Student: A lone tyrosine sits among the helices and loops of this site on archaeal small ribosomal subunit protein eS17.

The target is: MGSIRPFNVKRTAEEIAEKYPSLFTEKFEENKRKLEKMMPDVSKRTINIISGYLTRYVVKKKEKAEREIEENAAS

The starting antibody Fv is: VH: EVKLEESGGGLVQPGGSMKLSCATSGFTLGDTLMDWVRQSPEKGLEWVAEIMNVDDDIATYYAESVKGRFTISRDDSKRRVYLQMNTLRAEDTGIYYCTGSYESPSALQYWGQGTLVTVSA VL: DVVMTQTPLSLPVSLGNQASISCRSSQSLSLIARFRTSHWYLQKPGQSPKLLIYKASNRFSGVPDRFSGSGSGTDFTLKISRVEAEDLGVYFCSQKFLLETTFGSGTKLEIK

The predicted pose of the binder on its target:
């Protein structure tokens, strides 16, 4: 019998954000409502957790991109 | 009663443009997911585009084969969904269905009768 | 990304007999594949498709109870316990992968 892979909410959120790079924003409530429509059978608790990680991931990517633009312009 | 009626199909040359319209009634358009699906003998049923409204934020998504050429849109006050098709190719020929889902967002619950689009020289 | 393989492509059946149609979607290494949903549609001659079964096993409104769906993951089955003349047409499976819908090639249900 093979191993059962545990549900990794953080990696799942990152995969969703990467699959739909233009769909999500920096606003938690907007992302949550979009995820509710995309995954209608997932519990509200799980949606909240995914939305939190997804929103933080989107913010981190935006901040990283902004830092790189500023560093390139300064050099 | 939910009713979807497509219009705007016809004959068009390759490279041309055409805009399809879908009149909706019997449900509130604002909270629904709306799709276009096309059908041809060669490819069968093929999903084309989806539009959803989330608290007045409009989100759209397209099949790779039409991305950049087709635009799905909606006008809730007129209860209509549209598909603007540009740079048409012979492969775009088919019957275009407007579909909607309200109670089961993952399924295509309601289908119109379809409108024929023929792309031919 | 998702490939739907539907079998058989043609299914001749005698009235009153059981019919069974299978659908298999391609495997995915994606973590979000667990959220895929599967559906069945019937297109009668000269008509548009109509939803029969949503989320693998739920009958849509007005669908007779001789239709039943089963399966999970990549394998799904539609059964018709006693085929009637009004059941003739082409059956399509589909799967929605978050925002993307893919259809099977269709199974034409015919009388013997």
């Amino acid at each position: 019998m093979g191993s059962i892979r545990p549900f990794n909410v953080k990696r799942t959120a990152e995969e969703i954000a990467e699959k739909y790079p233009s769909l999500f924003t920096e606003k938690f409530e907007e992302n949550k409502r979009k995820l509710e429509k995309m995954m209608p059978d997932v519990s509200k608790r799980t949606i909240n957790i995914i939305s939190g990680y997804l929103t933080r991931y989107v913010v981190k990517k935006k901040e990283k991109a902004e830092r790189e633009i500023e560093e390139n312009a300064a050099s | 009663e939910v009713k979807l009626e497509e219009s705007g199909g016809g004959l068009v040359q390759p490279g041309g443009s055409m805009k399809l319209s879908c009149a909706t009634s019997g449900f509130t358009l604002g909270d629904t997911l709306m799709d276009w699906v096309r059908q041809s003998p060669e490819k069968g049923l093929e999903w084309v585009a989806e539009i959803m409204n989330v608290d007045d934020d409009i989100a759209t998504y397209y099949a790779e084969s039409v991305k950049g050429r087709f635009t799905i849109s909606r006008d809730d006050s007129k209860r209509r969904v549209y598909l603007q098709m540009n740079t048409l190719r012979a492969e775009d020929t088919g019957i275009y269905y407007c579909t909607g889902s309200y109670e089961s967002p993952s399924a295509l619950q309601y289908w119109g009768q379809g409108t024929l689009v023929t792309v031919s020289a | 990304d998702v490939v739907m393989t539907q079998t058989p492509l043609s299914l001749p059946v005698s009235l009153g007999n059981q019919a069974s149609i299978s659908c298999r979607s391609s495997q995915s290494l994606s973590l979000i594949a667990r959220f895929r949903t599967s559906h069945w549609y019937l297109q009668k001659p000269g008509q548009s498709p109509k939803l029969l079964i949503y989320k693998a096993s739920n009958r849509f409104s007005g669908v007779p109870d001789r239709f039943s769906g089963s399966g999970s993951g990549t394998d799904f089955t539609l059964k018709i316990s006693r085929v009637e003349a009004e059941d003739l047409g082409v059956y399509f499976c589909s799967q929605k992968f978050l925002l993307e819908t893919t259809f099977g090639s269709g199974t034409k249900l015919e009388i013997k």

Tutor: All structures and binding effects here are computed, not measured. H: and L: mark the binder's heavy and light chains, each numbered sequentially; unprefixed residues, like that tyrosine, Y20, are the target's.

Student: L:L31 touches R11 and makes a backbone hydrogen bond to E15; L:L99 lies against Y20 and M38. With L:L31→P and L:L99→M, is binding tightened or loosened?

Tutor: Tightened, by the look of the prediction, so this becomes the current lead. Proline gives up that bond but rests against R11, T12 and E15, perhaps steadying its loop. Methionine keeps leucine's contacts, including a backbone hydrogen bond to Y20. Either replacement could be responsible.

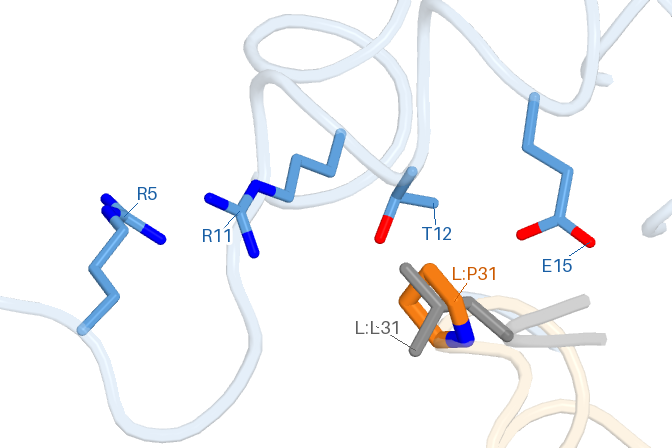
L:L31→P, old side chain gray and new orange, with target residues R11, T12 and E15 in blue. Throughout, dashed lines are the polar contacts of just the one model drawn; the discussion ignores those that don't recur across predictions.

Student: H:D31 grazes K37, H:D57 forms a salt bridge with K34, and L:R34 leans on F7. Is binding lost with H:D31→E, H:D57→V and L:R34→I?

Tutor: Yes, predicted binding declines sharply. Glutamate still grazes K37, but valine loses hold of the target and isoleucine only brushes I4 and F7. Removing the charge that pairs with K34 probably contributes.

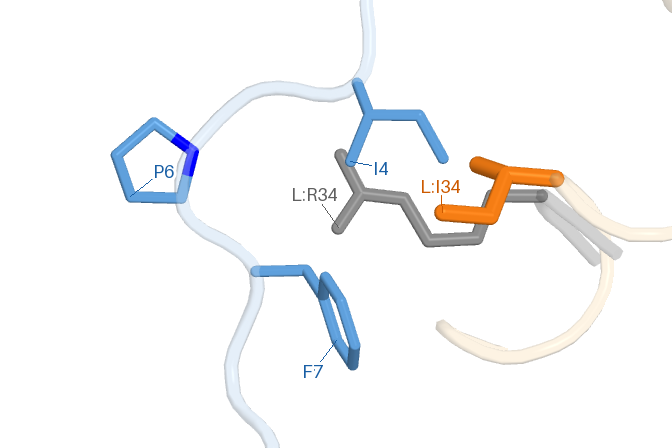
L:R34→I beside I4, P6 and F7.

Student: L:F97 has no stable contact, while L:M99 meets Y20 and M38. What do you predict for complex formation with L:F97→Y and L:M99→V?

Tutor: It is predicted to be disfavoured. Tyrosine finds no partner, and valine keeps both neighbours but loses the hydrogen bond to Y20. Branching so near the backbone may disturb that bond's geometry.

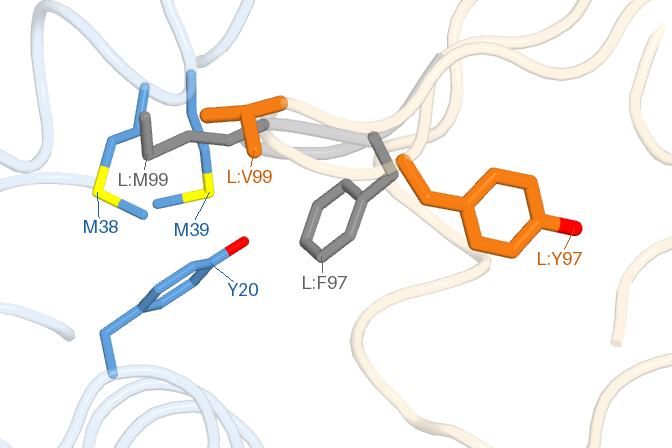
L:M99→V and L:F97→Y with Y20, M38 and M39.

Student: L:R34 touches F7, L:F35 nestles among F7, M39, V42 and I50, and L:M99 bonds to Y20. Do L:R34→F, L:F35→A and L:M99→V leave binding intact?

Tutor: No, they severely impair modelled binding. The binder shifts, L:F34 meets R5, and alanine reaches only V42. The Y20 bond and K34 salt bridge disappear. Emptying a hydrophobic pocket is one likely cost.

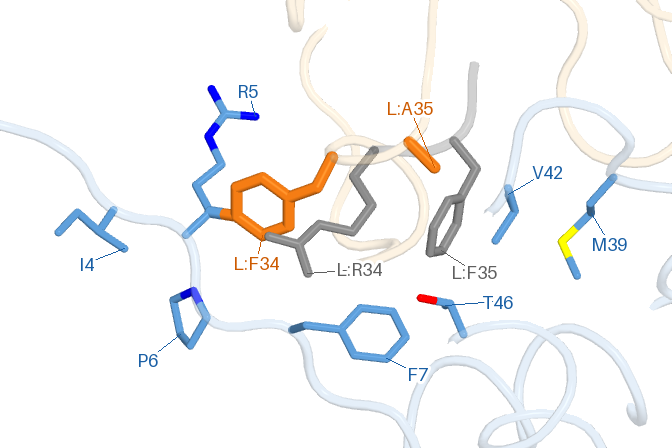
L:F35→A and L:R34→F with R5, F7, M39 and V42.

Student: H:G30 has a backbone hydrogen bond to K37, L:I32 lies along T12, E15 and I16, and L:F35 fills that pocket. Do H:G30→L, L:I32→F and L:F35→G make a better binder?

Tutor: No, a much worse one is predicted. Leucine lets go of K37, glycine merely skims D41, and the binder moves, bringing L:F32 against F7 and T46. The new ring apparently cannot make up for the missing one.

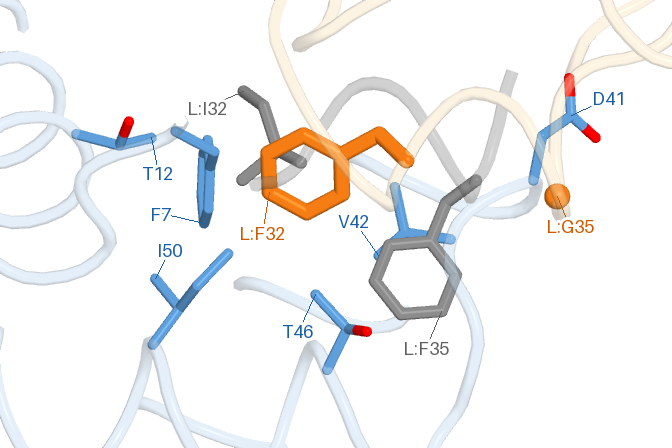
L:I32→F and L:F35→G near F7, D41 and T46, with the old binder superposed on the new pose.

Student: H:N53 also makes a backbone hydrogen bond to K37. With H:N53→S, plus L:F35→L in the pocket and L:M99→I beside Y20, does binding tighten or loosen?

Tutor: It loosens greatly in the prediction. Serine hardly reaches K37, leucine retains only F7 and V42, and isoleucine, branched like valine, loses the Y20 bond. Hydrophobicity without a matching shape seems insufficient.

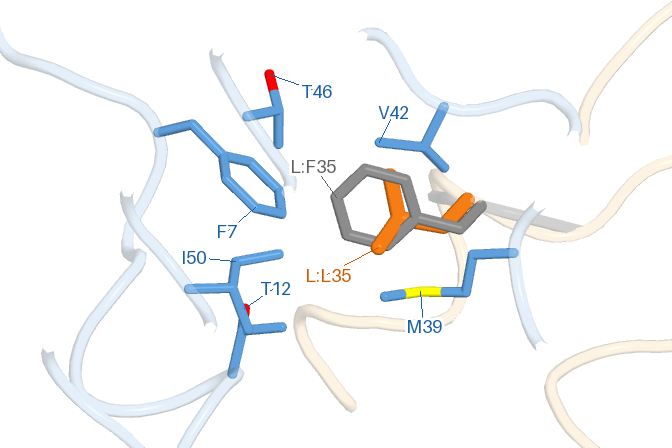
L:F35→L with F7, M39, V42 and I50.

Student: Neither H:D56 nor L:F97 touches the target consistently. Is binding lost with H:D56→P and L:F97→V?

Tutor: No, a gain is predicted, and both join the current lead. Proline settles against E30 while valine stays clear of the target, though the salt bridge from H:D55 to R33 goes. Removing an acid near E30 or stiffening the loop might help, but valine's share is unknown.

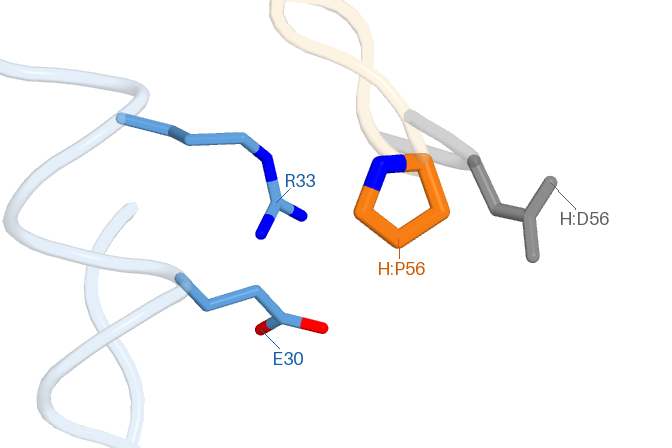
H:D56→P beside E30 and R33.

Student: H:M52 rests on K37 and M38, and L:K55 forms a salt bridge with D41. Does binding stay intact with H:M52→W and L:K55→N?

Tutor: No, computed binding is impaired. Tryptophan adds contact with K34, but H:A59 leaves L23 and H:Y61 loses its hydrogen bond to K19. Asparagine offers D41 only a neutral hydrogen bond. Extra bulk, lost charge or both could explain it.

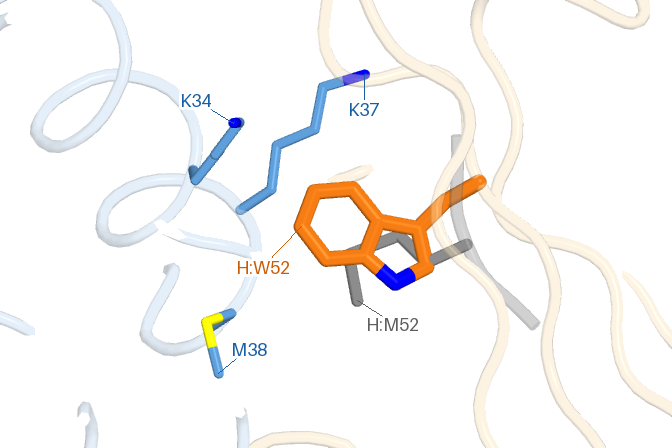
H:M52→W with K34, K37 and M38.

Student: H:D57 pairs with K34, L:L98 covers Y20, M38 and M39, and L:M99 adjoins Y20 and M38. Predict how H:D57→Y, L:L98→M and L:M99→W affect complex formation.

Tutor: It is predicted to be strongly disfavoured. No reliable arrangement of the complex emerges, so contacts cannot explain the result. Crowding by two large rings is only a guess.

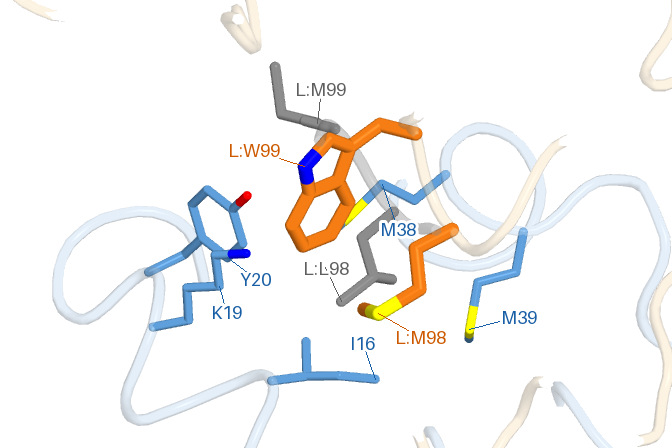
L:L98→M and L:M99→W with Y20, M38 and M39.

Student: H:P105 sits against P40, and L:I32 now spans E15, I16 and K19. Do H:P105→Q and L:I32→H leave binding intact?

Tutor: No, predicted binding suffers badly. Glutamine scarcely meets P40, and histidine keeps only I16. Both spots probably suit compact nonpolar side chains better than polar ones.

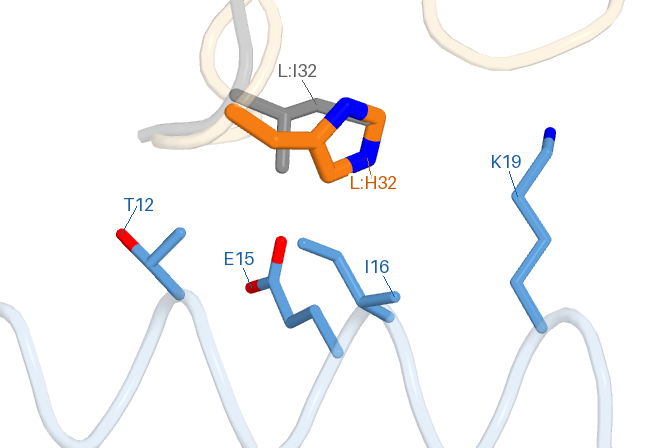
L:I32→H with T12, E15, I16 and K19.

Student: H:N53 bonds to K37, L:F35 contacts M39, V42, T46 and I50, and L:L98 covers Y20, M38 and M39. Do H:N53→R, L:F35→Y and L:L98→I make this a better binder?

Tutor: No, a worse one, as modelled. Arginine and isoleucine preserve their predecessors' contacts, while tyrosine gains F7 but loses T46 and I50. Its hydroxyl may fit the pocket poorly, though this variant doesn't isolate it.

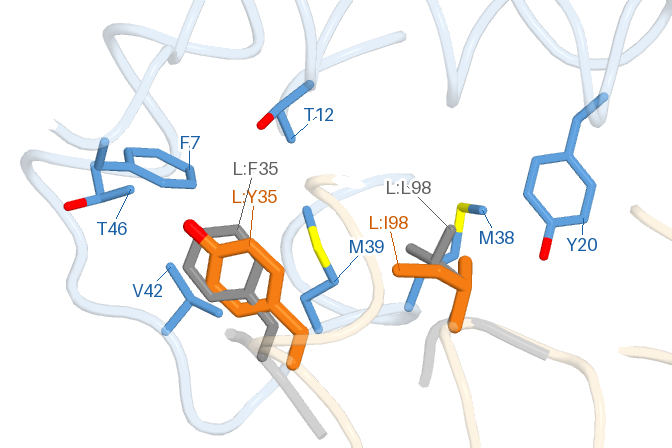
L:F35→Y and L:L98→I with F7, Y20, M38, M39 and V42.

Student: H:E103 lacks a steady partner, H:S106 grazes D41, and L:L98 still covers Y20, M38 and M39. With H:E103→I, H:S106→N and L:L98→M, is binding tightened or loosened?

Tutor: Tightened, the prediction suggests, and all three enter the current lead. Isoleucine lies against K37 and P40, asparagine also meets P40, and methionine adds I16 to leucine's contacts. Broader packing from both chains plausibly explains the gain.

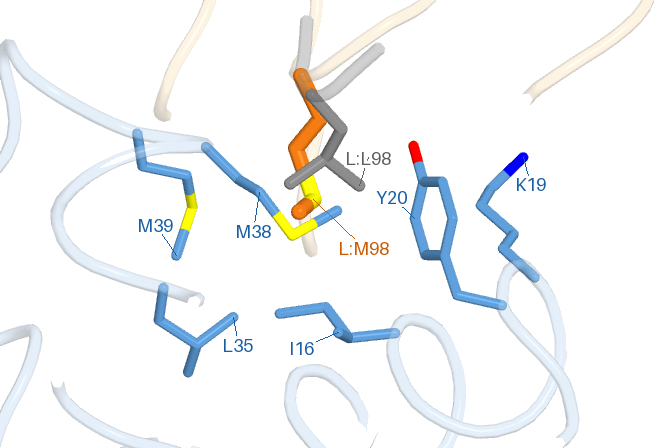
L:L98→M with I16, Y20, M38 and M39.

Student: H:D55 brushes K34, H:S101 has no lasting contact, and L:T37 touches D41. Is binding lost with H:D55→E, H:S101→G and L:T37→V?

Tutor: No, it's predicted to be roughly preserved, and the current lead stays. Glutamate gains a backbone hydrogen bond to R33, glycine remains unengaged, and valine, shaped much like threonine, still touches D41. The extra bond brings no evident net benefit.

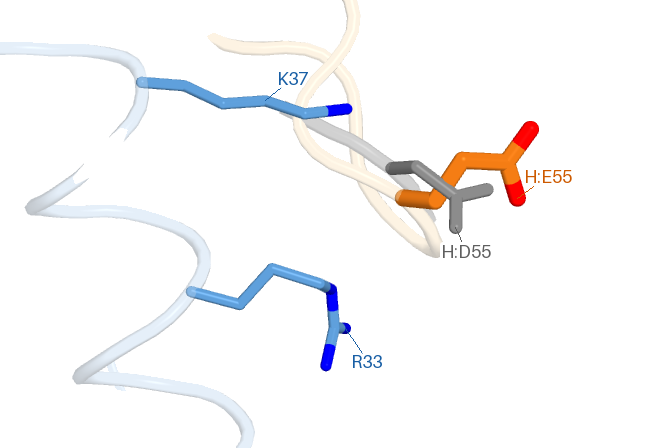
H:D55→E beside R33 and K37.

Student: Suppose H:D55→E, at that glancing K34 contact, comes instead with L:L29→D, where leucine has no regular partner. What is the outcome for complex formation?

Tutor: It is predicted to be about unaffected, so neither is kept. Glutamate skims R33 and K34. Aspartate gains a backbone hydrogen bond to R11 while L:I32 loses one to E15, possibly an even trade.

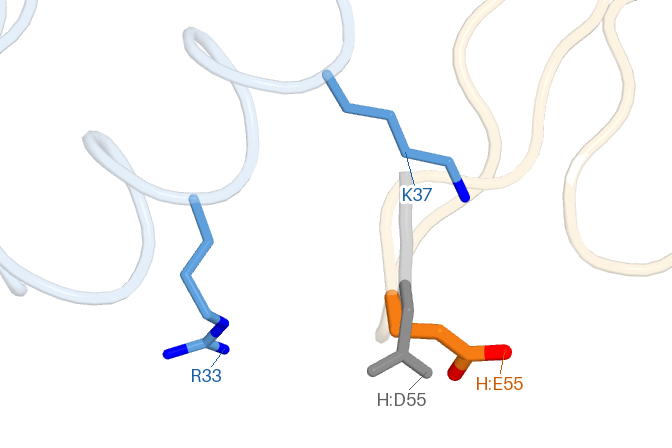
H:D55→E in this variant, with R33 and K37.

Student: H:D31 now forms a salt bridge with K37, and L:F35 presses on V42, T46 and I50. Do H:D31→I and L:F35→S leave binding intact?

Tutor: No, expected binding is far weaker. Isoleucine loses K37, serine only just reaches V42, and the bond between L:M99 and Y20 goes. Giving up both a charge pair and a buried ring probably explains the drop.

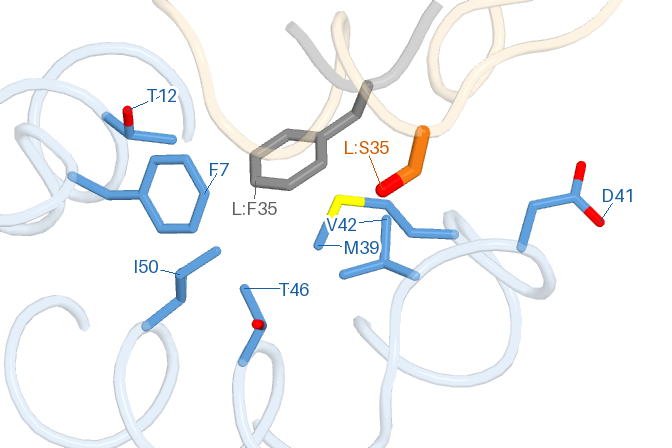
L:F35→S with V42, T46 and I50.

Student: Which design comes out best overall?

Tutor: The one carrying H:D56→P, H:E103→I, H:S106→N, L:L31→P, L:F97→V, L:L98→M and L:L99→M. It is predicted to bind far better than the start, with a confidently modelled interface.

Its sequence is: VH: EVKLEESGGGLVQPGGSMKLSCATSGFTLGDTLMDWVRQSPEKGLEWVAEIMNVDPDIATYYAESVKGRFTISRDDSKRRVYLQMNTLRAEDTGIYYCTGSYISPNALQYWGQGTLVTVSA VL: DVVMTQTPLSLPVSLGNQASISCRSSQSLSPIARFRTSHWYLQKPGQSPKLLIYKASNRFSGVPDRFSGSGSGTDFTLKISRVEAEDLGVYFCSQKVMMETTFGSGTKLEIK

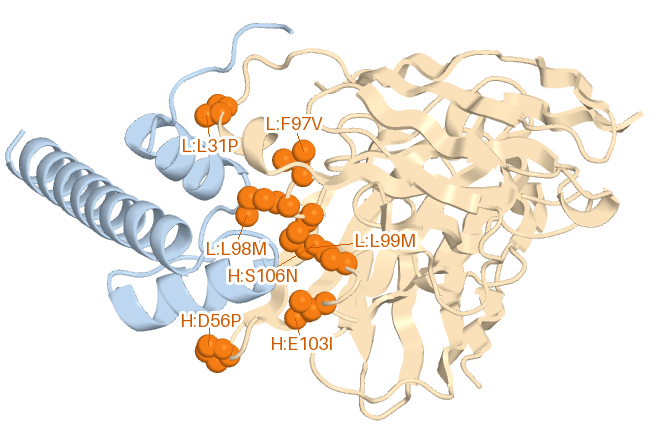
The whole final complex, target pale blue and binder pale orange, with side chains that differ from the start as orange spheres.

Student: So what does this target want from a binder?

Tutor: The predictions favour a closely fitted nonpolar centre: phenylalanine at L:35 against V42, T46 and I50, proline and isoleucine at L:31 and L:32 along the helix bearing E15, and flexible methionines at L:98 and L:99 over Y20 and M38. H:M52 also covers M38, while H:I103 and H:N106 meet P40. Around these they favour complementary charges: H:D31 with K37, H:D57 with K34, L:K55 with D41 and L:E100 with K19.

Because replacements come in groups, individual lessons remain inferences. Still, the predictions argue against shrinking L:F35 or adding a hydroxyl to it, putting valine or isoleucine at L:99, making L:I32 and H:P105 polar, and removing the charges that face K34, K37 and D41.